# Nanobody mutations against a TcmI family type II polyketide cyclase

Target, a TcmI family type II polyketide cyclase from Umezawaea: MYRSLLVARFDPKDADVIAKVFAESDRTEMPHLLGASSRTLFRFHDLYLHLIESAVDIGENIGKVRDHPLFQDVNTKLSPYVQPYSPDWRGPRDAMATPFYTWEAR

Starting nanobody, numbered sequentially along the chain: QVQLQESGGGLVQPGGSLRLSCAASGFTFSSLDMRWYRQAPGEEREFVAFINRDGSTINYADSVKGRFTISRDNGKNTLYLQMNSLKPEDTAVYFCVAQVGILSESWGQGTQVTVSS

All structures and binding outcomes described here were computed rather than measured.

## Gly101 to Trp and Glu105 to Val

The first candidate paired these CDR3 mutations and was a far poorer predicted binder than the starting design. The backbone of Gly101 had hydrogen-bonded to target Ser79, and Glu105 had rested against target Trp89. The candidate could not be placed reliably on the target. A bulky indole may not fit where glycine approached a helix, but either mutation could have been responsible.

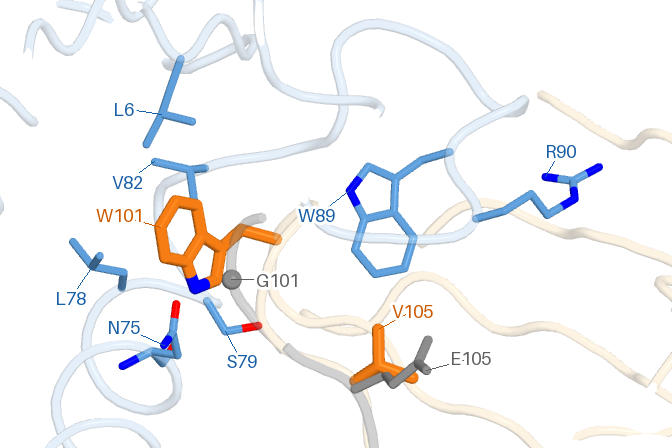
Gly101 to Trp and Glu105 to Val, laid onto the earlier design's pose near target Ser79 and Trp89, with old side chains gray, new ones orange and target residues blue. Each close-up shows one of several predicted models, with close polar atoms joined by dashes; only those that persist from model to model count as bonds in the text.

## Ile102 to Tyr

Tyrosine at this CDR3 position was predicted to impair binding. Ile102 had packed among target Ala8, Tyr48, Val82 and Ala95, with its backbone hydrogen-bonded to Trp89. No dependable pose emerged for the mutant, but this largely nonpolar pocket plausibly suited a compact aliphatic group better than a long ring ending in a hydroxyl.

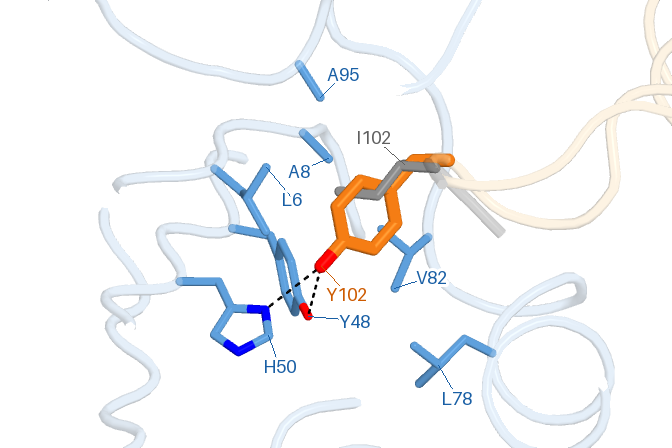
Ile102 to Tyr, with target Ala8, Tyr48, Val82 and Ala95.

## Gly101 to Asp and Glu105 to Asp

With aspartate at both CDR3 positions, the modelled interface deteriorated sharply. The pose was uncertain, leaving the fate of the contacts with target Ser79 and Trp89 unknown. Asp101 added bulk and charge beside the helix, while Asp105 kept glutamate's charge on a shorter side chain. Their effects could not be separated.

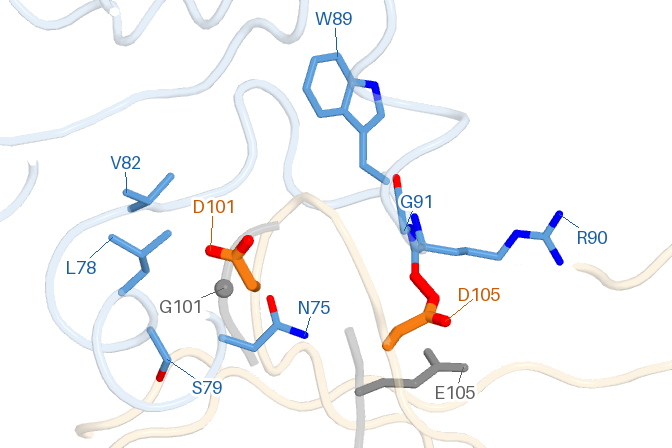
Gly101 to Asp and Glu105 to Asp, near target Ser79 and Trp89.

## Leu32 to Asn and Gln99 to Gly

This candidate was predicted to bind more weakly. Leu32 in CDR1 had only grazed target Ser79, whereas Gln99 in CDR3 had packed against target Pro84 and Trp89. Glycine removed that packing surface, and asparagine may have disturbed CDR1, but without a credible pose both explanations remained tentative.

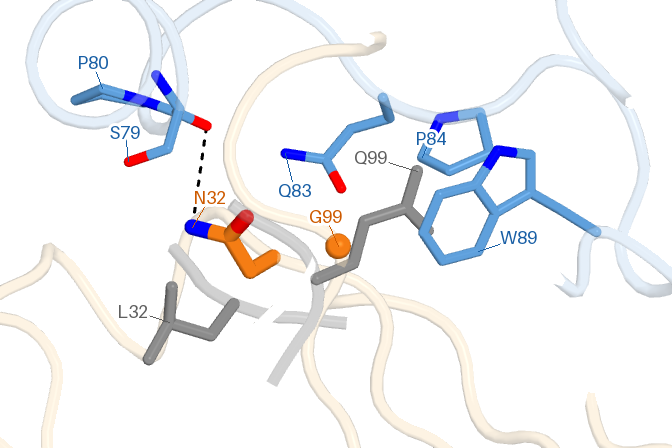
Leu32 to Asn and Gln99 to Gly, near target Ser79, Pro84 and Trp89.

## Gly101 to Leu and Leu103 to Thr

Together these CDR3 mutations were predicted to destabilize the complex severely. Leu103 had occupied a hydrophobic patch formed by target Leu6, Ile62, Phe71 and Pro92, which a shorter, more polar threonine would probably fill poorly. Leu101 also added bulk next to target Ser79. The model gave no reliable arrangement that could distinguish these possibilities.

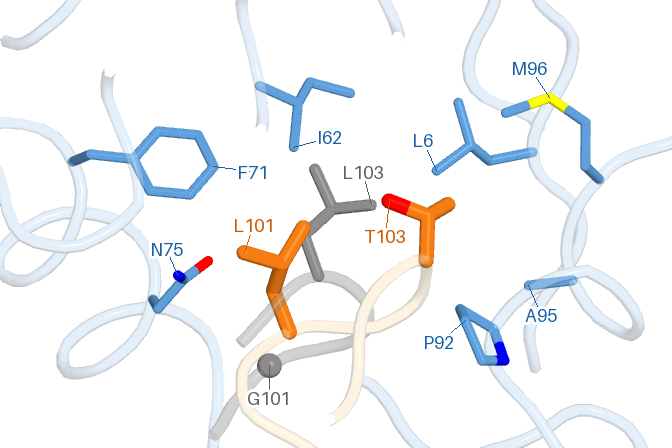
Gly101 to Leu and Leu103 to Thr, with target Leu6, Ile62, Phe71 and Pro92.

## Ile102 to Leu

Exchanging isoleucine for its isomer was predicted to improve binding. Leu102 retained the packing against target Ala8, Tyr48 and Val82, but lost the contact with Ala95 and the backbone hydrogen bond to Trp89.

Elsewhere, binder Arg35 left target Trp89 and hydrogen-bonded to the backbone of Arg90. Binder Phe50 came to rest on Trp89, Asn59 gained a hydrogen bond to the backbone of target Pro87, and Ser31 lost contact with target Pro80. Leucine's different branching may have let the nanobody settle more favorably against this target loop. The candidate became the best design so far, and Leu102 was carried forward.

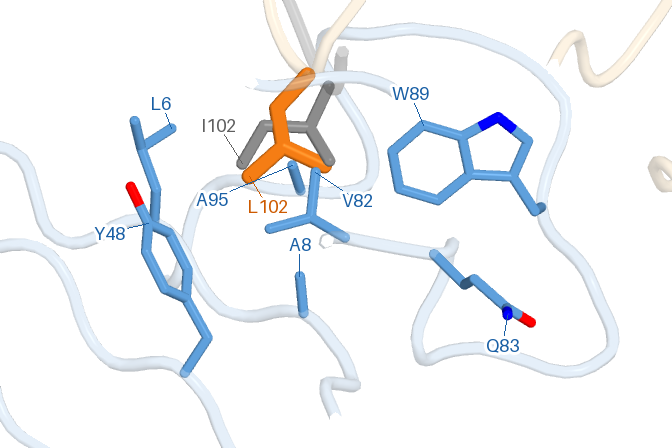
Ile102 to Leu, among target Ala8, Tyr48, Val82, Trp89 and Ala95.

## Asn59 to Trp and Gln99 to Met

The pair made a poorer predicted binder than the Leu102 design. Asn59 in CDR2 had hydrogen-bonded to the backbone of target Pro87 and Trp89 and packed against Asp88, whereas Trp59 found no lasting contact. Met99 kept the contact with Trp89 and added Pro84, but binder Phe50 parted from Trp89. The added packing apparently did not make up for these losses.

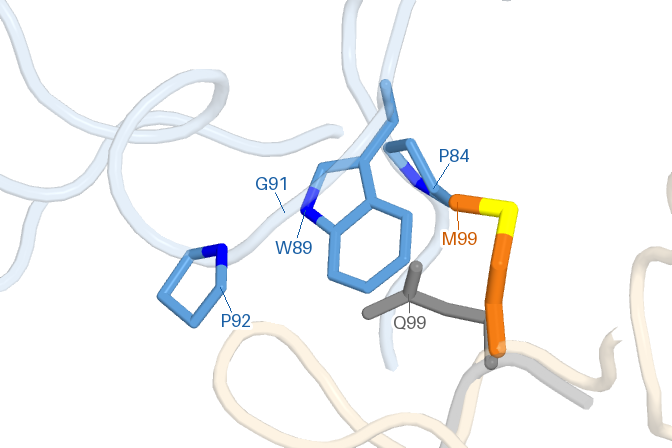
Gln99 to Met, near target Pro84 and Trp89.

## Gln99 to Trp

Tryptophan at this CDR3 position was predicted to impair binding. It touched target Pro84 as well as Trp89, and the backbone of binder Leu103 gained a hydrogen bond to target Asn75. However, CDR2 lost the packing of Phe50 on target Trp89, that of Arg53 on Gln83, and the hydrogen bond from Asn59 to Pro87. In these surroundings, the large ring seemed to be accommodated at CDR2's expense.

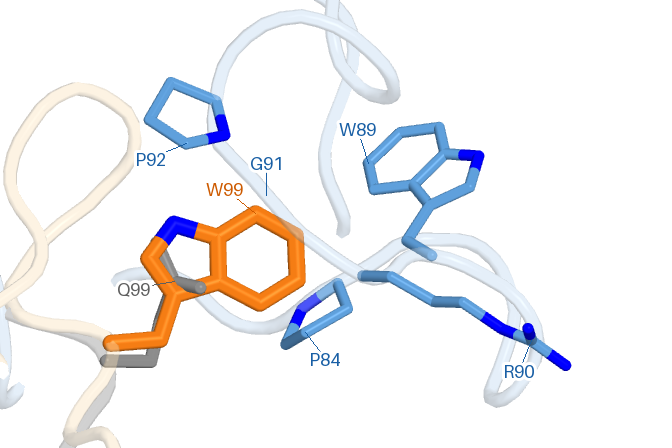
Gln99 to Trp, beside target Pro84, Trp89, Arg90, Gly91 and Pro92.

## Asn59 to Trp

Made alone, this mutation was predicted to destabilize the complex. Trp59 lay against target Pro87 but lacked asparagine's hydrogen bonds to the loop backbone. Binder Arg35 and Phe50 switched to Pro87, Tyr37 hydrogen-bonded to the backbone of target Trp89, and Phe47 lost contact with target Arg90. The bulky ring appeared to shift the loop contacts into a less favorable arrangement.

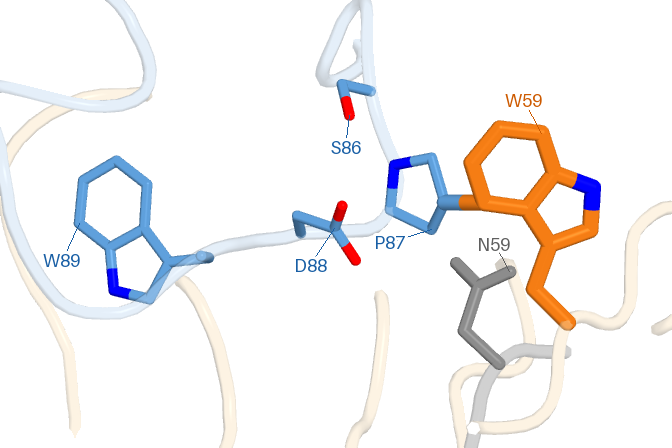
Asn59 to Trp, near target Pro87, Asp88 and Trp89.

## Gly101 to Ser

The serine candidate was predicted to bind far more weakly. In the best design so far, the backbone of Gly101 hydrogen-bonded to target Ser79 and to the backbone of Asn75. The mutant had no well-defined pose. Because serine is small and was the only change, the result suggested that this position needed glycine's close approach or its unusual backbone freedom, consistent with the earlier candidates mutated here.

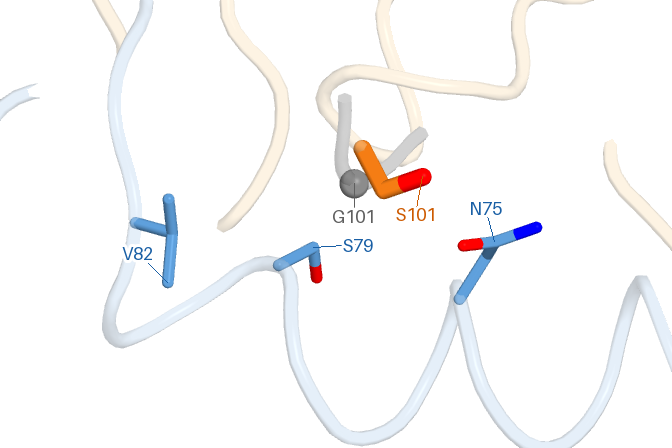
Gly101 to Ser, beside target Asn75, Ser79 and Val82.

## Arg35 to Phe and Leu103 to Lys

The modelled interface deteriorated greatly with these mutations. Phe35 in CDR1 packed along target Trp89 to Pro92, giving up arginine's hydrogen bond to the Arg90 backbone. Lys103 still touched target Leu6 and Phe71 and gained a backbone hydrogen bond to Arg66, but lost Ile62.

Although binder Gln99 and Leu102 gained contacts, Val100 left target Asn75 and Thr76, and Gly101 lost its bond to Asn75. Placing a charge in a hydrophobic patch was a likely cost, though Phe35 may also have contributed.

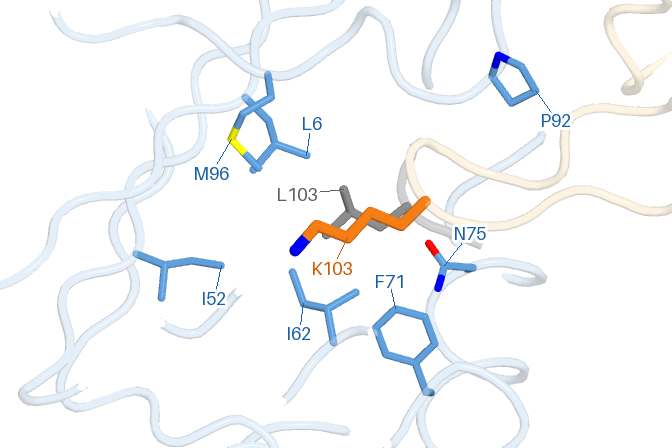
Leu103 to Lys, among target Leu6, Ile62, Phe71 and Pro92.

## Thr57 to Asp and Leu102 to Ile

This combination was a much poorer predicted binder. Thr57 in CDR2 had only brushed target Pro87, while Leu102 had packed against target Ala8, Tyr48 and Val82. The candidate's position on the target was unresolved. Restoring isoleucine undid an earlier gain, and the new negative charge may have added a further penalty.

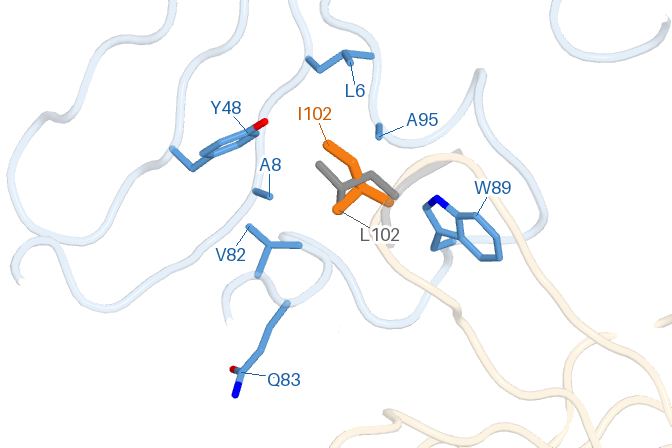
Leu102 to Ile, with target Ala8, Tyr48 and Val82.

## Arg35 to Ser and Gln99 to Trp

These mutations were predicted to stabilize the complex greatly. Arg35 had hydrogen-bonded to the backbone of target Arg90 and packed against Gly91, whereas Ser35 made no persistent contact. Trp99 extended glutamine's contact with Trp89 across Arg90, Gly91 and Pro92. Binder Asn59 lost its hydrogen bond to the Trp89 backbone.

Since Trp99 had been unfavorable while Arg35 was present, the small serine probably freed room for the indole to lie along the loop. It also removed a positive charge near target Arg90. Both mutations joined Leu102 in the new best design so far.

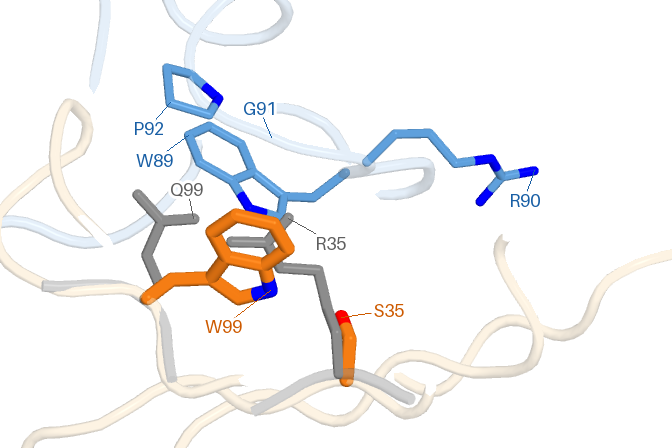
Arg35 to Ser and Gln99 to Trp, beside target Trp89, Arg90, Gly91 and Pro92.

## Phe50 to Leu and Leu102 to Asn

Relative to the design carrying Ser35 and Trp99, this candidate was predicted to bind much more weakly. Leu50 in CDR2 kept phenylalanine's contact with target Trp89. Asn102 still touched target Tyr48 and hydrogen-bonded to it and to His50, but lost Ala8 and Val82. The backbones of binder residues 102 and 103 also bonded to target Asn75. The new polar contacts may have been a poor exchange for hydrophobic packing, although the smaller side chain at position 50 could have mattered too.

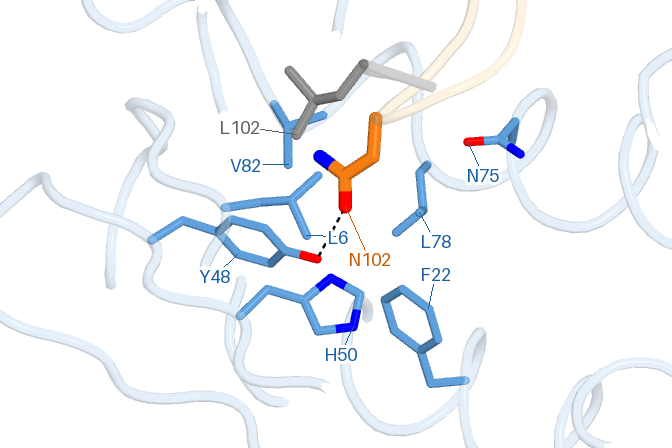
Leu102 to Asn, near target Tyr48, His50, Asn75 and Val82.

## Trp99 to Gln

Restoring glutamine while keeping Ser35 was predicted to impair binding. Gln99 touched only target Trp89, giving up Arg90, Gly91 and Pro92. Binder Asn59 regained its hydrogen bond to Trp89 and Glu105 reached Pro92, but these apparently did not replace the broad aromatic contact. Thus Trp99 itself contributed, in a way that depended on the residue at position 35.

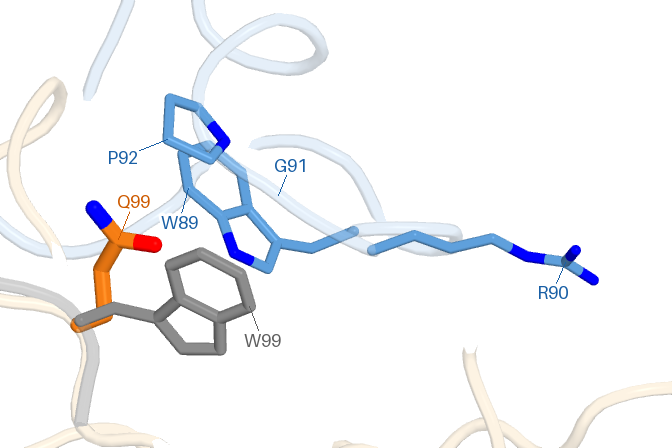
Trp99 to Gln, beside target Trp89, Arg90, Gly91 and Pro92.

## Asn59 to Thr and Leu102 to Pro

A large deterioration of the modelled interface followed this pair. Asn59 had by now only skimmed the target loop, and Thr59 packed against Pro87. Pro102 touched target Leu78 and Val82 but no longer reached Ala8 or Tyr48. Binder Tyr37 gained packing against target Arg90, while Val100 lost Thr76 and Gly101 lost its bond to Ser79. Proline's constrained backbone may have distorted CDR3, though its effect was not isolated.

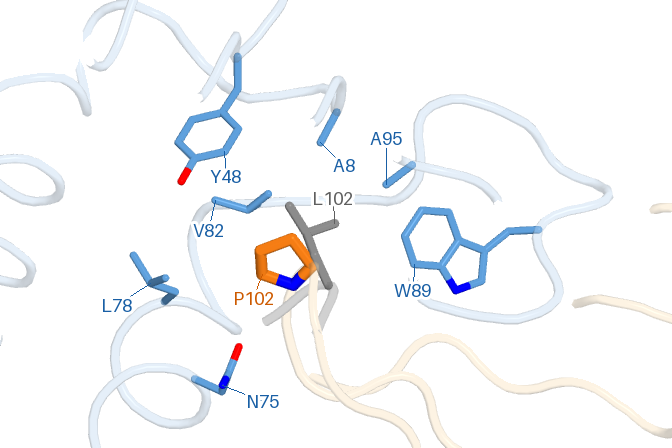
Leu102 to Pro, with target Ala8, Tyr48, Leu78 and Val82.

## Arg53 to Ser

This single CDR2 mutation was predicted to impair binding severely. Arg53 had hydrogen-bonded to the backbone of target Ser79 and Val82 and packed against Gln83. Ser53 kept none of these contacts, and the rest of the interface showed no notable change. Arginine's reach and its hydrogen-bond donors probably suited the exposed carbonyls where the target helix gave way to a loop.

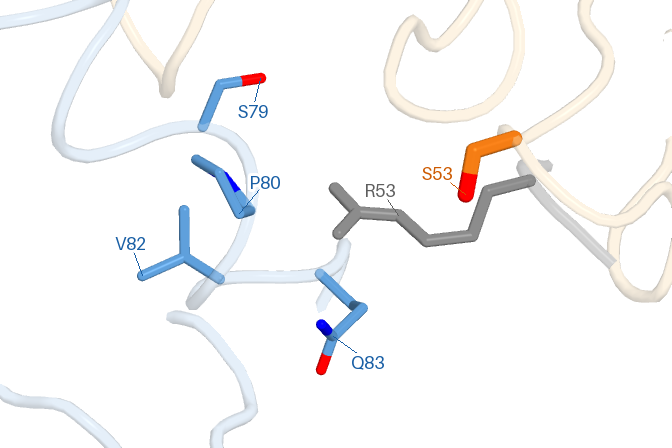
Arg53 to Ser, near target Ser79, Pro80, Val82 and Gln83.

## Thr57 to Phe and Gly101 to Tyr

These aromatic mutations gave a far poorer predicted binder. Phe57 packed against target Pro87, as threonine had. Tyr101 hydrogen-bonded to target Tyr48 and touched Asn75, Leu78 and Val82, but glycine's backbone bond to Ser79 disappeared, as did the contact of binder Val100 with target Thr76. This fitted a need for glycine at position 101, although Phe57 was not tested separately.

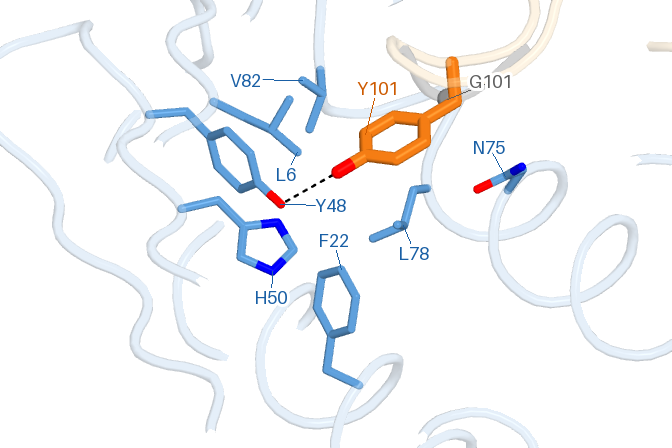
Gly101 to Tyr, among target Tyr48, Asn75, Leu78 and Val82.

## What the predictions favor against this target

The best design overall carried Arg35 to Ser, Gln99 to Trp and Ile102 to Leu. It had a confidently modelled interface and was predicted to bind far more tightly than the starting nanobody.

Final design: QVQLQESGGGLVQPGGSLRLSCAASGFTFSSLDMSWYRQAPGEEREFVAFINRDGSTINYADSVKGRFTISRDNGKNTLYLQMNSLKPEDTAVYFCVAWVGLLSESWGQGTQVTVSS

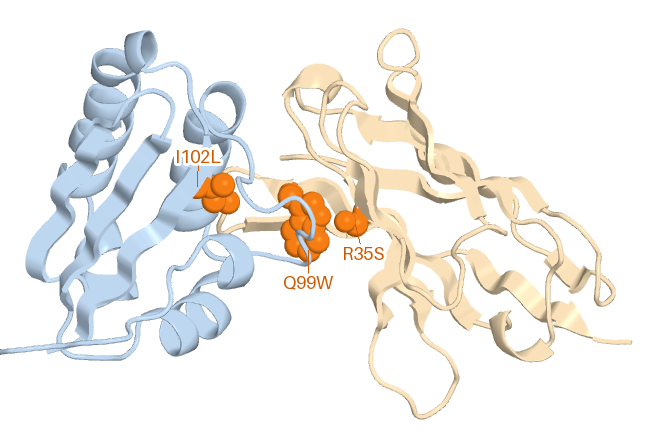
The whole final complex, with the target pale blue, the binder pale orange and the side chains that differ from the start as orange spheres.

The predictions favored an interface centered on CDR3. Leucine at position 102 suited the pocket formed by target Ala8, Tyr48 and Val82, and Leu103 covered target Leu6, Ile62 and Phe71. Gly101 held the binder's backbone close to target Ser79, with Val100 and Ser104 resting on the same helix. Tryptophan at position 99 covered target Trp89 to Pro92, but was favored only with the small Ser35 in place of arginine.

Outside CDR3, the predictions favored the long, hydrogen-bonding Arg53 against the backbone of target Ser79 and Val82. Binder Phe27, Tyr37, Phe47 and Phe50 supplied further contacts, though none was mutated alone.

The predictions argued against any of the tested side chains at position 101, tyrosine at 102, tryptophan at 59 and shortening Arg53. Candidates with asparagine or proline at 102, or with polar residues at 103, also fared poorly, although each carried a second mutation.